# Editing an antibody against a BON domain-containing protein

Our target was a BON domain-containing protein from Enterobacteriaceae: HADRHDSNEPVTDTWITTKVKADLLASSNVPGTEIKVETVNGVVSLSGTVASQAEKDKAVTTAKGIKGVTRVDAAALKVSAAAKR

The starting antibody Fv, numbered sequentially along each chain: VH: QVQLQESGPGLVKPSETLSLTCTVSGGSISSSSYDWGWIRQPPGKGLEWIGSIQSSGITDYNPSLKSRVTISVDTSKNQFSLKMNSMTAADTAVYYCARLSLPPRKSPSGGTGLYFDYWGQGTLVTVSS VL: QSALTQPPSVSGAPGQRVAISCTGSSAIDFRGYTPHWYQQLPRTAPKLLIYGNSNRPSGVPDRFSGSQSGTSASLVITGLQPEDEADYFCQSRDDDNNAAVFGTGTKVTVL

Computed backbone of the complex, before any changes:
């Protein structure tokens, strides 16, 4: 398990963004440097381009696993085979 | 005014698959502000969340039901659907569809989870041979 | 696995005050996710009554109010009326499972 906040303290949107981005960068199955992460009121928005639906699904699952995330919006995270290039 | 209406068979045989559809009217299922959910209630008992879906296809499922539940969305028909495999008598319930809304966070000491602001009328599904 | 416990029933005479508790386990912390409340009149779908602990949607009388402290939340009905006879459910979030969790439900009887 990664480092966690105390369960009795609320997490901030800034903390959520940082943790999501760190976990995406640590994942070998996701192009973390190509994914922009923003958090507003516990809603994480992912944007950018990934090479496959599997990469998109992994990014979404990673973000959902972070404390304080109530919803992941990935409508702006596009799947394009060209992203491998 | 947003309205939701469940449709599907009222009788399902044991081991078969339940298939229900929720039609949304008076609003767009494609709105990024809302998710769409399924809840069930066995007769005389409490409410159990089944799962939810965003118009983009992102889903969340009740862990106890996840292995046999699929929720899907058809934005062109303004509908979302529930499939539940391997039905048993214990799955007899009224099934509701509902819209989920996230209110603005107003408290630094607490967040607010999604809540169900509009519900369909419900449809009774009986599992019997 | 419901982690939100409510009394099975409460009762009061017209005009009285009744309170419905909703108690979570240590795994559900209302400071992280504030409760919502639903009213279910006999043979009808649930209806949103209170969201975000204490906010009333349009059309819900001000005799309904909500509050919370720690792992406990309360719905209070003042000036109890015959039409308040219904089942009431709290709902919160299990962050570990990204799950909505309903309380066990409370039947309010108006005497």

Every structure and binding outcome here was predicted by computer, not measured.

## Step 1: heavy-chain D35E + light-chain R31L

Let's begin in the first CDRs. Heavy-chain Asp35 lay against the target's Arg71 in a salt bridge, and light-chain Arg31 hydrogen-bonded to the target's Asn8 backbone.

The prediction was that this variant should bind less tightly than the starting design. No reliable pose emerged. Glutamate keeps the charge but reaches farther, while leucine cannot donate a side-chain hydrogen bond, so either edit could have been responsible.

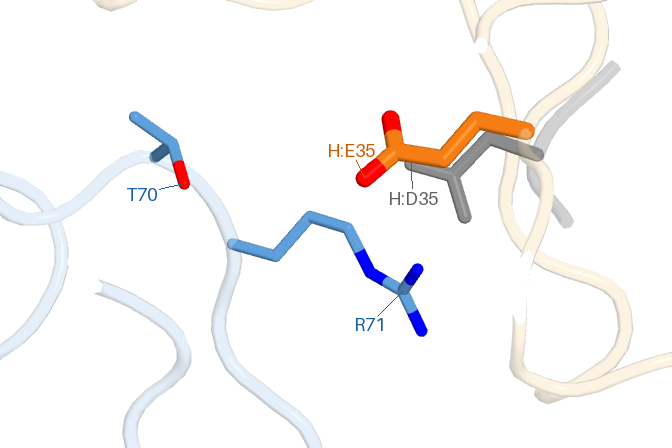
Heavy-chain D35E beside the target's Thr70 and Arg71, with the old side chain gray, the new one orange and target residues blue. Only one of the repeated predictions is pictured each time, with dashes for its possible hydrogen bonds; the text goes by what most predictions agree on, which may be fewer bonds.

## Step 2: heavy-chain D35W + T59E + P104Q + light-chain D95Y

Besides the Asp35 salt bridge, these edits involved heavy-chain Thr59, whose backbone bonded to the target's Lys64, and Pro104, which grazed the target's Asn41. Light-chain Asp95 hydrogen-bonded to the target's Gly68 backbone.

Together they were expected to weaken the complex greatly. The antibody could not be placed with confidence. Trading a small acid for bulky, neutral tryptophan beside an arginine was one plausible cause among several.

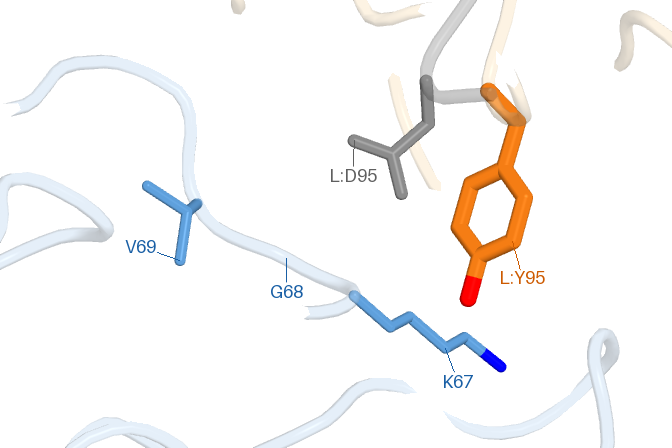
Light-chain D95Y laid onto the earlier pose, near the target's Lys67, Gly68 and Val69.

## Step 3: heavy-chain D35Q + light-chain R93Q

Here glutamine replaced both Asp35 and light-chain Arg93, a CDR-L3 residue that bonded to the target's Val69 backbone and rested on its Thr70.

Carrying these edits, the binder was predicted to attach far less firmly, with no dependable pose. Glutamine can hydrogen-bond, but it probably could not stand in for one or both of these charged residues.

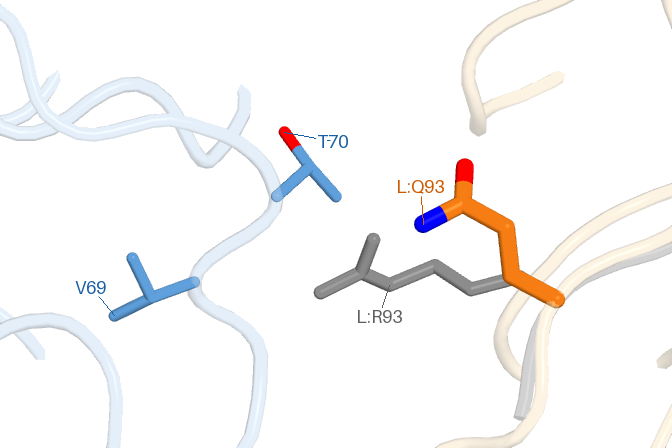
Light-chain R93Q laid onto the earlier pose, beside the target's Val69 and Thr70.

## Step 4: heavy-chain D35Y + T112N

Next, Asp35, the partner of the target's Arg71, became tyrosine. Thr112, in CDR-H3, had only brushed the target's Thr70.

Under these edits, predicted affinity fell sharply, and the pose was unresolved. An aromatic ring can stack against arginine, but it offers no negative charge, which may have mattered more. The starting design remained the best design so far.

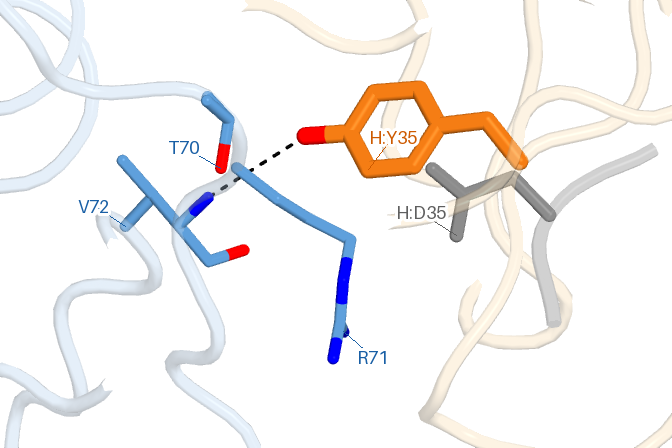
Heavy-chain D35Y near the target's Thr70, Arg71 and Val72.

## Step 5: heavy-chain T112N + light-chain A27W

Now take the same edit at Thr112, on the edge of the interface, and pair it with one at light-chain Ala27, which had no lasting target contact.

For this variant, we expected stronger binding, and both edits were carried forward. Trp27 lay against the target's Arg4 and made a backbone-to-backbone hydrogen bond with its Asn8, while Asn112 just grazed its Asn41 and Thr70. Nearby, heavy-chain Leu114 settled onto the target's Thr70 as light-chain Tyr33 and Arg93 left it.

The gain may have come from the added surface or from this rearrangement. Notice, too, that T112N was tolerated here, which points to D35Y as the trouble in step 4.

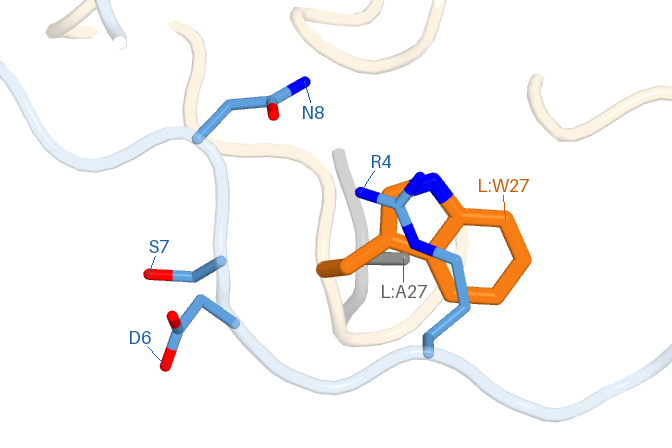
Light-chain A27W, with the old binder laid onto the new pose, near the target's Arg4, Asp6, Ser7 and Asn8.

## Step 6: light-chain G32Q + T34P + D95F + N98Q

In CDR-L1, Gly32 skimmed the target's Asn8 and Pro10, and Thr34 had no regular partner. In CDR-L3, Asp95 now lay against the target's Asn8 and Lys67, bonding to Asn8 through its own backbone, while Asn98 grazed the target's Val69.

Judged against the best design so far, the predicted hold was firmer, and all four edits stayed. Gln32 nestled against the target's Pro10 and Gly68 and hydrogen-bonded to its Val11 backbone. Gln98 bonded to the target's Lys64 backbone and touched its Gly65. Pro34 and Phe95 made no consistent contact.

Glutamine's reach and amide tip plausibly suited these exposed backbone groups, though no edit was tested alone.

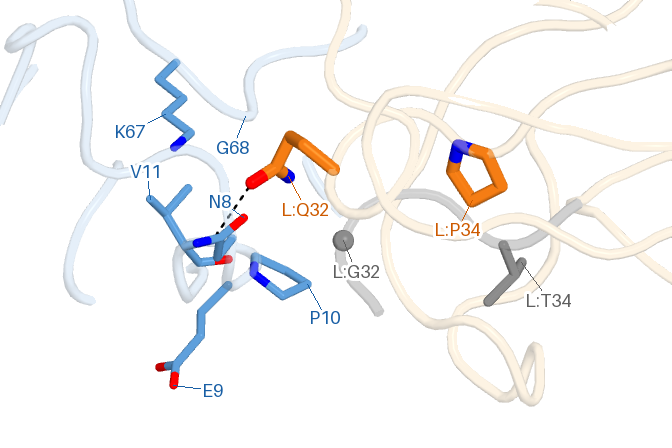
Light-chain G32Q + T34P near the target's Asn8, Glu9, Pro10, Val11, Lys67 and Gly68.

## Step 7: heavy-chain D35Y + light-chain Q98L

Tyrosine again replaced Asp35 opposite the target's Arg71, and leucine replaced Gln98, which bonded to the target's Lys64 backbone.

The modelling said this variant should bind far less tightly than the best design so far. No trustworthy pose was found. Both edits removed a polar link, and given step 4, D35Y alone might have been enough.

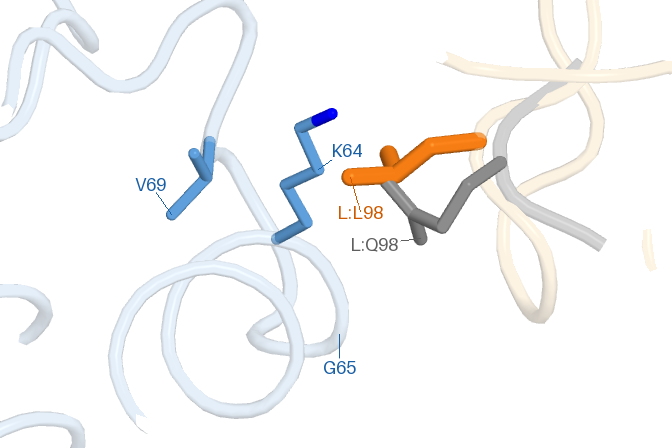
Light-chain Q98L beside the target's Lys64, Gly65 and Val69.

## Step 8: heavy-chain P103T + light-chain Q32Y

Heavy-chain Pro103 bonded through its backbone to the target's Asn41. Light-chain Gln32 sat against the target's Pro10 and Gly68, bonded to its Val11 backbone.

This pair was expected to weaken the complex considerably. Thr103 scarcely reached Asn41, and Tyr32 leaned on the target's Val11, Lys67 and Gly68 without the hydrogen bond. Packing apparently did not make up for the lost bonds, and removing proline may also have loosened CDR-H3.

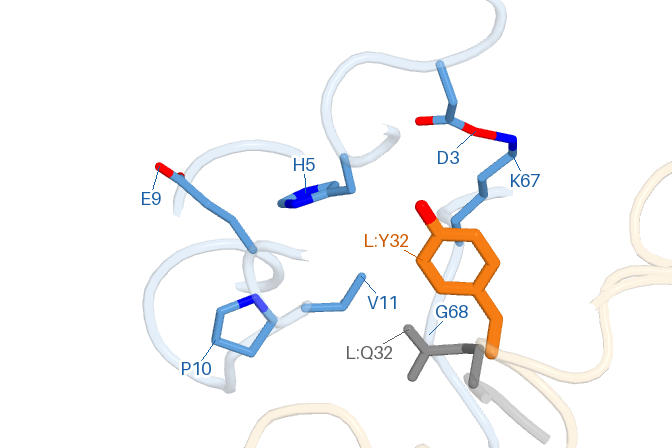
Light-chain Q32Y among the target's Asp3, His5, Glu9, Pro10, Val11, Lys67 and Gly68.

## Step 9: heavy-chain Q54N + P104V + light-chain R31G + F95Y

Heavy-chain Gln54 hydrogen-bonded to the target's Arg71 and Val72 backbone, and Pro104 grazed its Asn41. Light-chain Arg31 lay on the target's Asn8 and Pro10, bonding to the Asn8 backbone, while Phe95 had no settled contact.

With these edits, the binder was predicted to attach much less firmly. Its pose was uncertain. Asparagine may have been too short to bridge the target's strand, and glycine removed Arg31's side chain entirely, but we could not separate the effects.

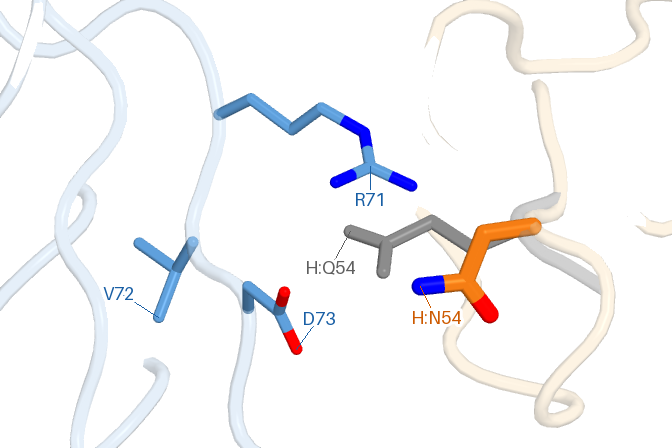
Heavy-chain Q54N laid onto the earlier pose, beside the target's Arg71, Val72 and Asp73.

## Step 10: heavy-chain D35S + G111R

This time serine replaced Asp35 at the salt bridge, and arginine replaced Gly111, a CDR-H3 residue with no stable target contact.

Computed affinity went down steeply. Ser35 hydrogen-bonded to the target's Arg71, and Arg111 reached its Val11 backbone, but heavy-chain Gln54 and light-chain Tyr33 lost their bonds to the target's Arg71 and Val69, respectively. A neutral hydroxyl was probably a poor substitute for a charge pair.

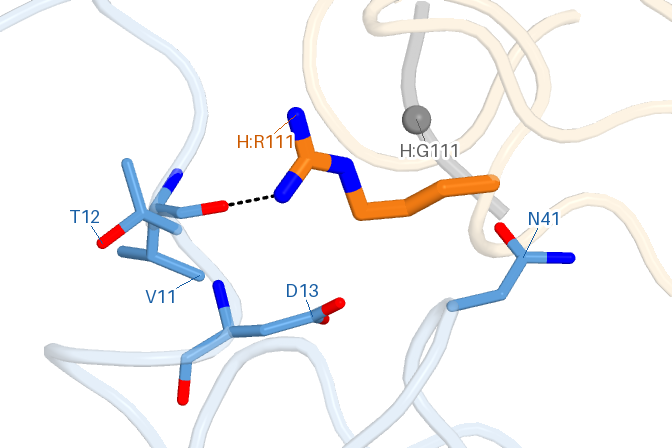
Heavy-chain G111R near the target's Val11, Thr12, Asp13 and Asn41.

## Step 11: heavy-chain Y34P + light-chain W27A

Heavy-chain Tyr34 only brushed the target's Arg71. Light-chain Trp27, introduced in step 5, still rested on the target's Arg4 and now returned to alanine.

We expected binding to be stronger than for the best design so far, and both edits were kept. Neither new residue held a target contact, so contacts did not explain the gain. Perhaps proline stiffened CDR-H1 next to Asp35. In this setting, at least, the tryptophan was dispensable.

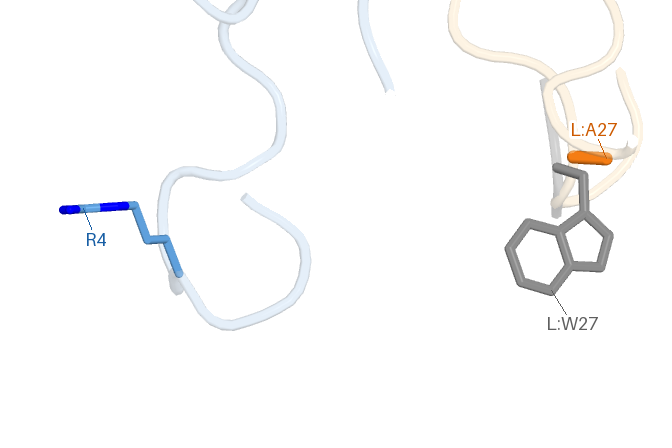
Light-chain W27A beside the target's Arg4.

## Step 12: heavy-chain G111L + light-chain Q32T

Heavy-chain Gly111 now skimmed the target's Pro10, while light-chain Gln32 retained its packing and its bond to the target's Val11 backbone.

Judged against the best design so far, the modelled hold was looser. Leu111 hardly touched the target's Gly68, Thr32 packed only on its Lys67, and light-chain Arg31 slipped off its Pro10. Threonine, like tyrosine earlier, missed the Val11 bond, suggesting that glutamine's length and amide both counted.

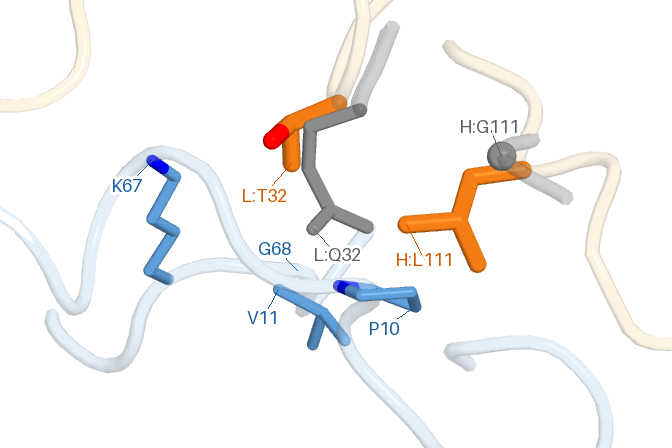
Light-chain Q32T + heavy-chain G111L near the target's Pro10, Val11, Lys67 and Gly68.

## Step 13: heavy-chain D35E + G113L

We return to glutamate in place of Asp35, opposite the target's Arg71, now alongside an edit at Gly113, which grazed the target's Thr70.

The prediction was that this variant should bind less tightly. Yet Glu35 kept the salt bridge. Leu113 found no steady partner, and light-chain Arg31 again left the target's Pro10. The longer acid may have fitted less well, or CDR-H3 may have needed glycine's flexibility.

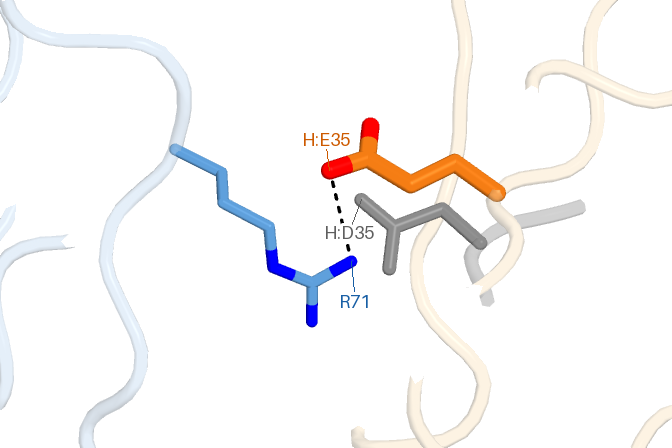
Heavy-chain D35E beside the target's Arg71.

## Step 14: heavy-chain D35S + N112L

Serine again replaced the salt-bridging Asp35, and leucine replaced Asn112, which lightly touched the target's Asn41 and Thr70.

These edits were expected to weaken the complex greatly. Ser35 hydrogen-bonded to the target's Arg71, as did the backbone of heavy-chain Ser33, and Leu112's backbone bonded to the target's Thr70. Extra hydrogen bonds seemingly could not replace the missing charge.

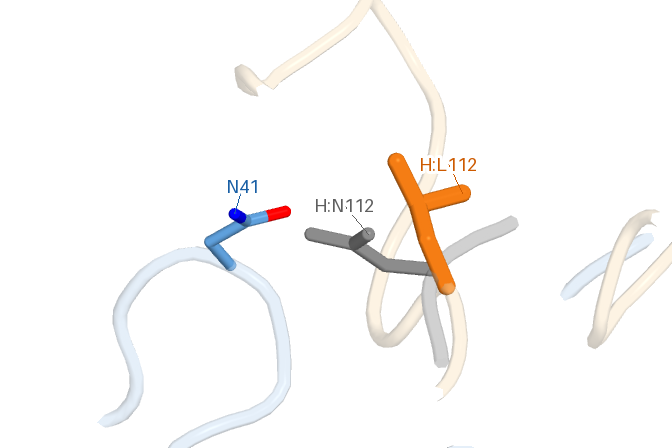
Heavy-chain N112L near the target's Asn41.

## Step 15: heavy-chain D35S + light-chain Y33Q

Here the same serine edit opposite the target's Arg71 joined one at light-chain Tyr33, which lay on the target's Gly68 and Val69 and bonded to their backbone.

Carrying both, the binder was predicted to attach far less firmly. It adopted a different pose, with Ser35 disengaged and Gln33 merely brushing the target's Lys64. Removing an anchor from each chain probably let it shift.

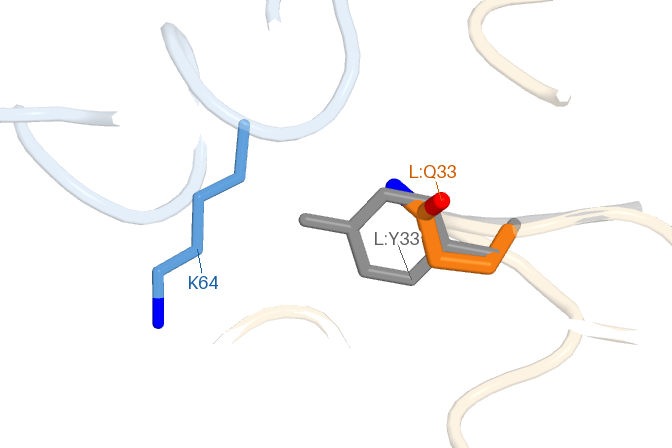
Light-chain Y33Q, with the old binder laid onto the new pose, near the target's Lys64.

## What this target wants

The overall best came from step 11 and was predicted to bind far better than the start, with a confident interface. It carried heavy-chain Y34P + T112N and light-chain G32Q + T34P + D95F + N98Q.

Its sequence: VH: QVQLQESGPGLVKPSETLSLTCTVSGGSISSSSPDWGWIRQPPGKGLEWIGSIQSSGITDYNPSLKSRVTISVDTSKNQFSLKMNSMTAADTAVYYCARLSLPPRKSPSGGNGLYFDYWGQGTLVTVSS VL: QSALTQPPSVSGAPGQRVAISCTGSSAIDFRQYPPHWYQQLPRTAPKLLIYGNSNRPSGVPDRFSGSQSGTSASLVITGLQPEDEADYFCQSRDFDNQAAVFGTGTKVTVL

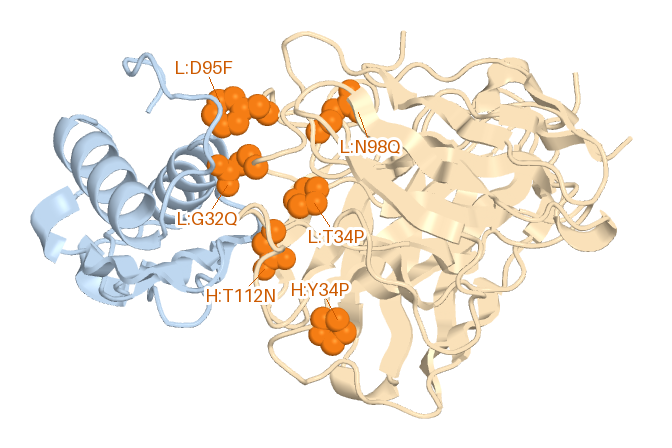
The final complex, with the target pale blue, the binder pale orange and side chains that differ from the start as orange spheres.

So what did the predictions favor? Above all, they favored a short acid, heavy-chain Asp35, against the target's Arg71, supported by the long amide of heavy-chain Gln54. Every variant replacing Asp35 lost ground, less with glutamate than with neutral residues, although each carried other edits too.

Along the target's loops, they favored light-chain side chains that reached backbone groups: Gln32 to Val11, Tyr33 to Gly68 and Val69, and Arg93 to Val69. Packing completed the modelled interface, with heavy-chain Leu102 and Leu114 on the target's Thr70, and light-chain Arg31 and Phe95 on its Pro10 and Lys67, respectively. Heavy-chain Lys106 added a salt bridge to the target's Asp13.

The predictions argued against neutralizing the partner of Arg71, trading well-placed polar groups for bulk and, more tentatively, replacing the CDR-H3 glycines. They favored keeping the charge pair and reaching the target's exposed backbone with polar side chains of the right length.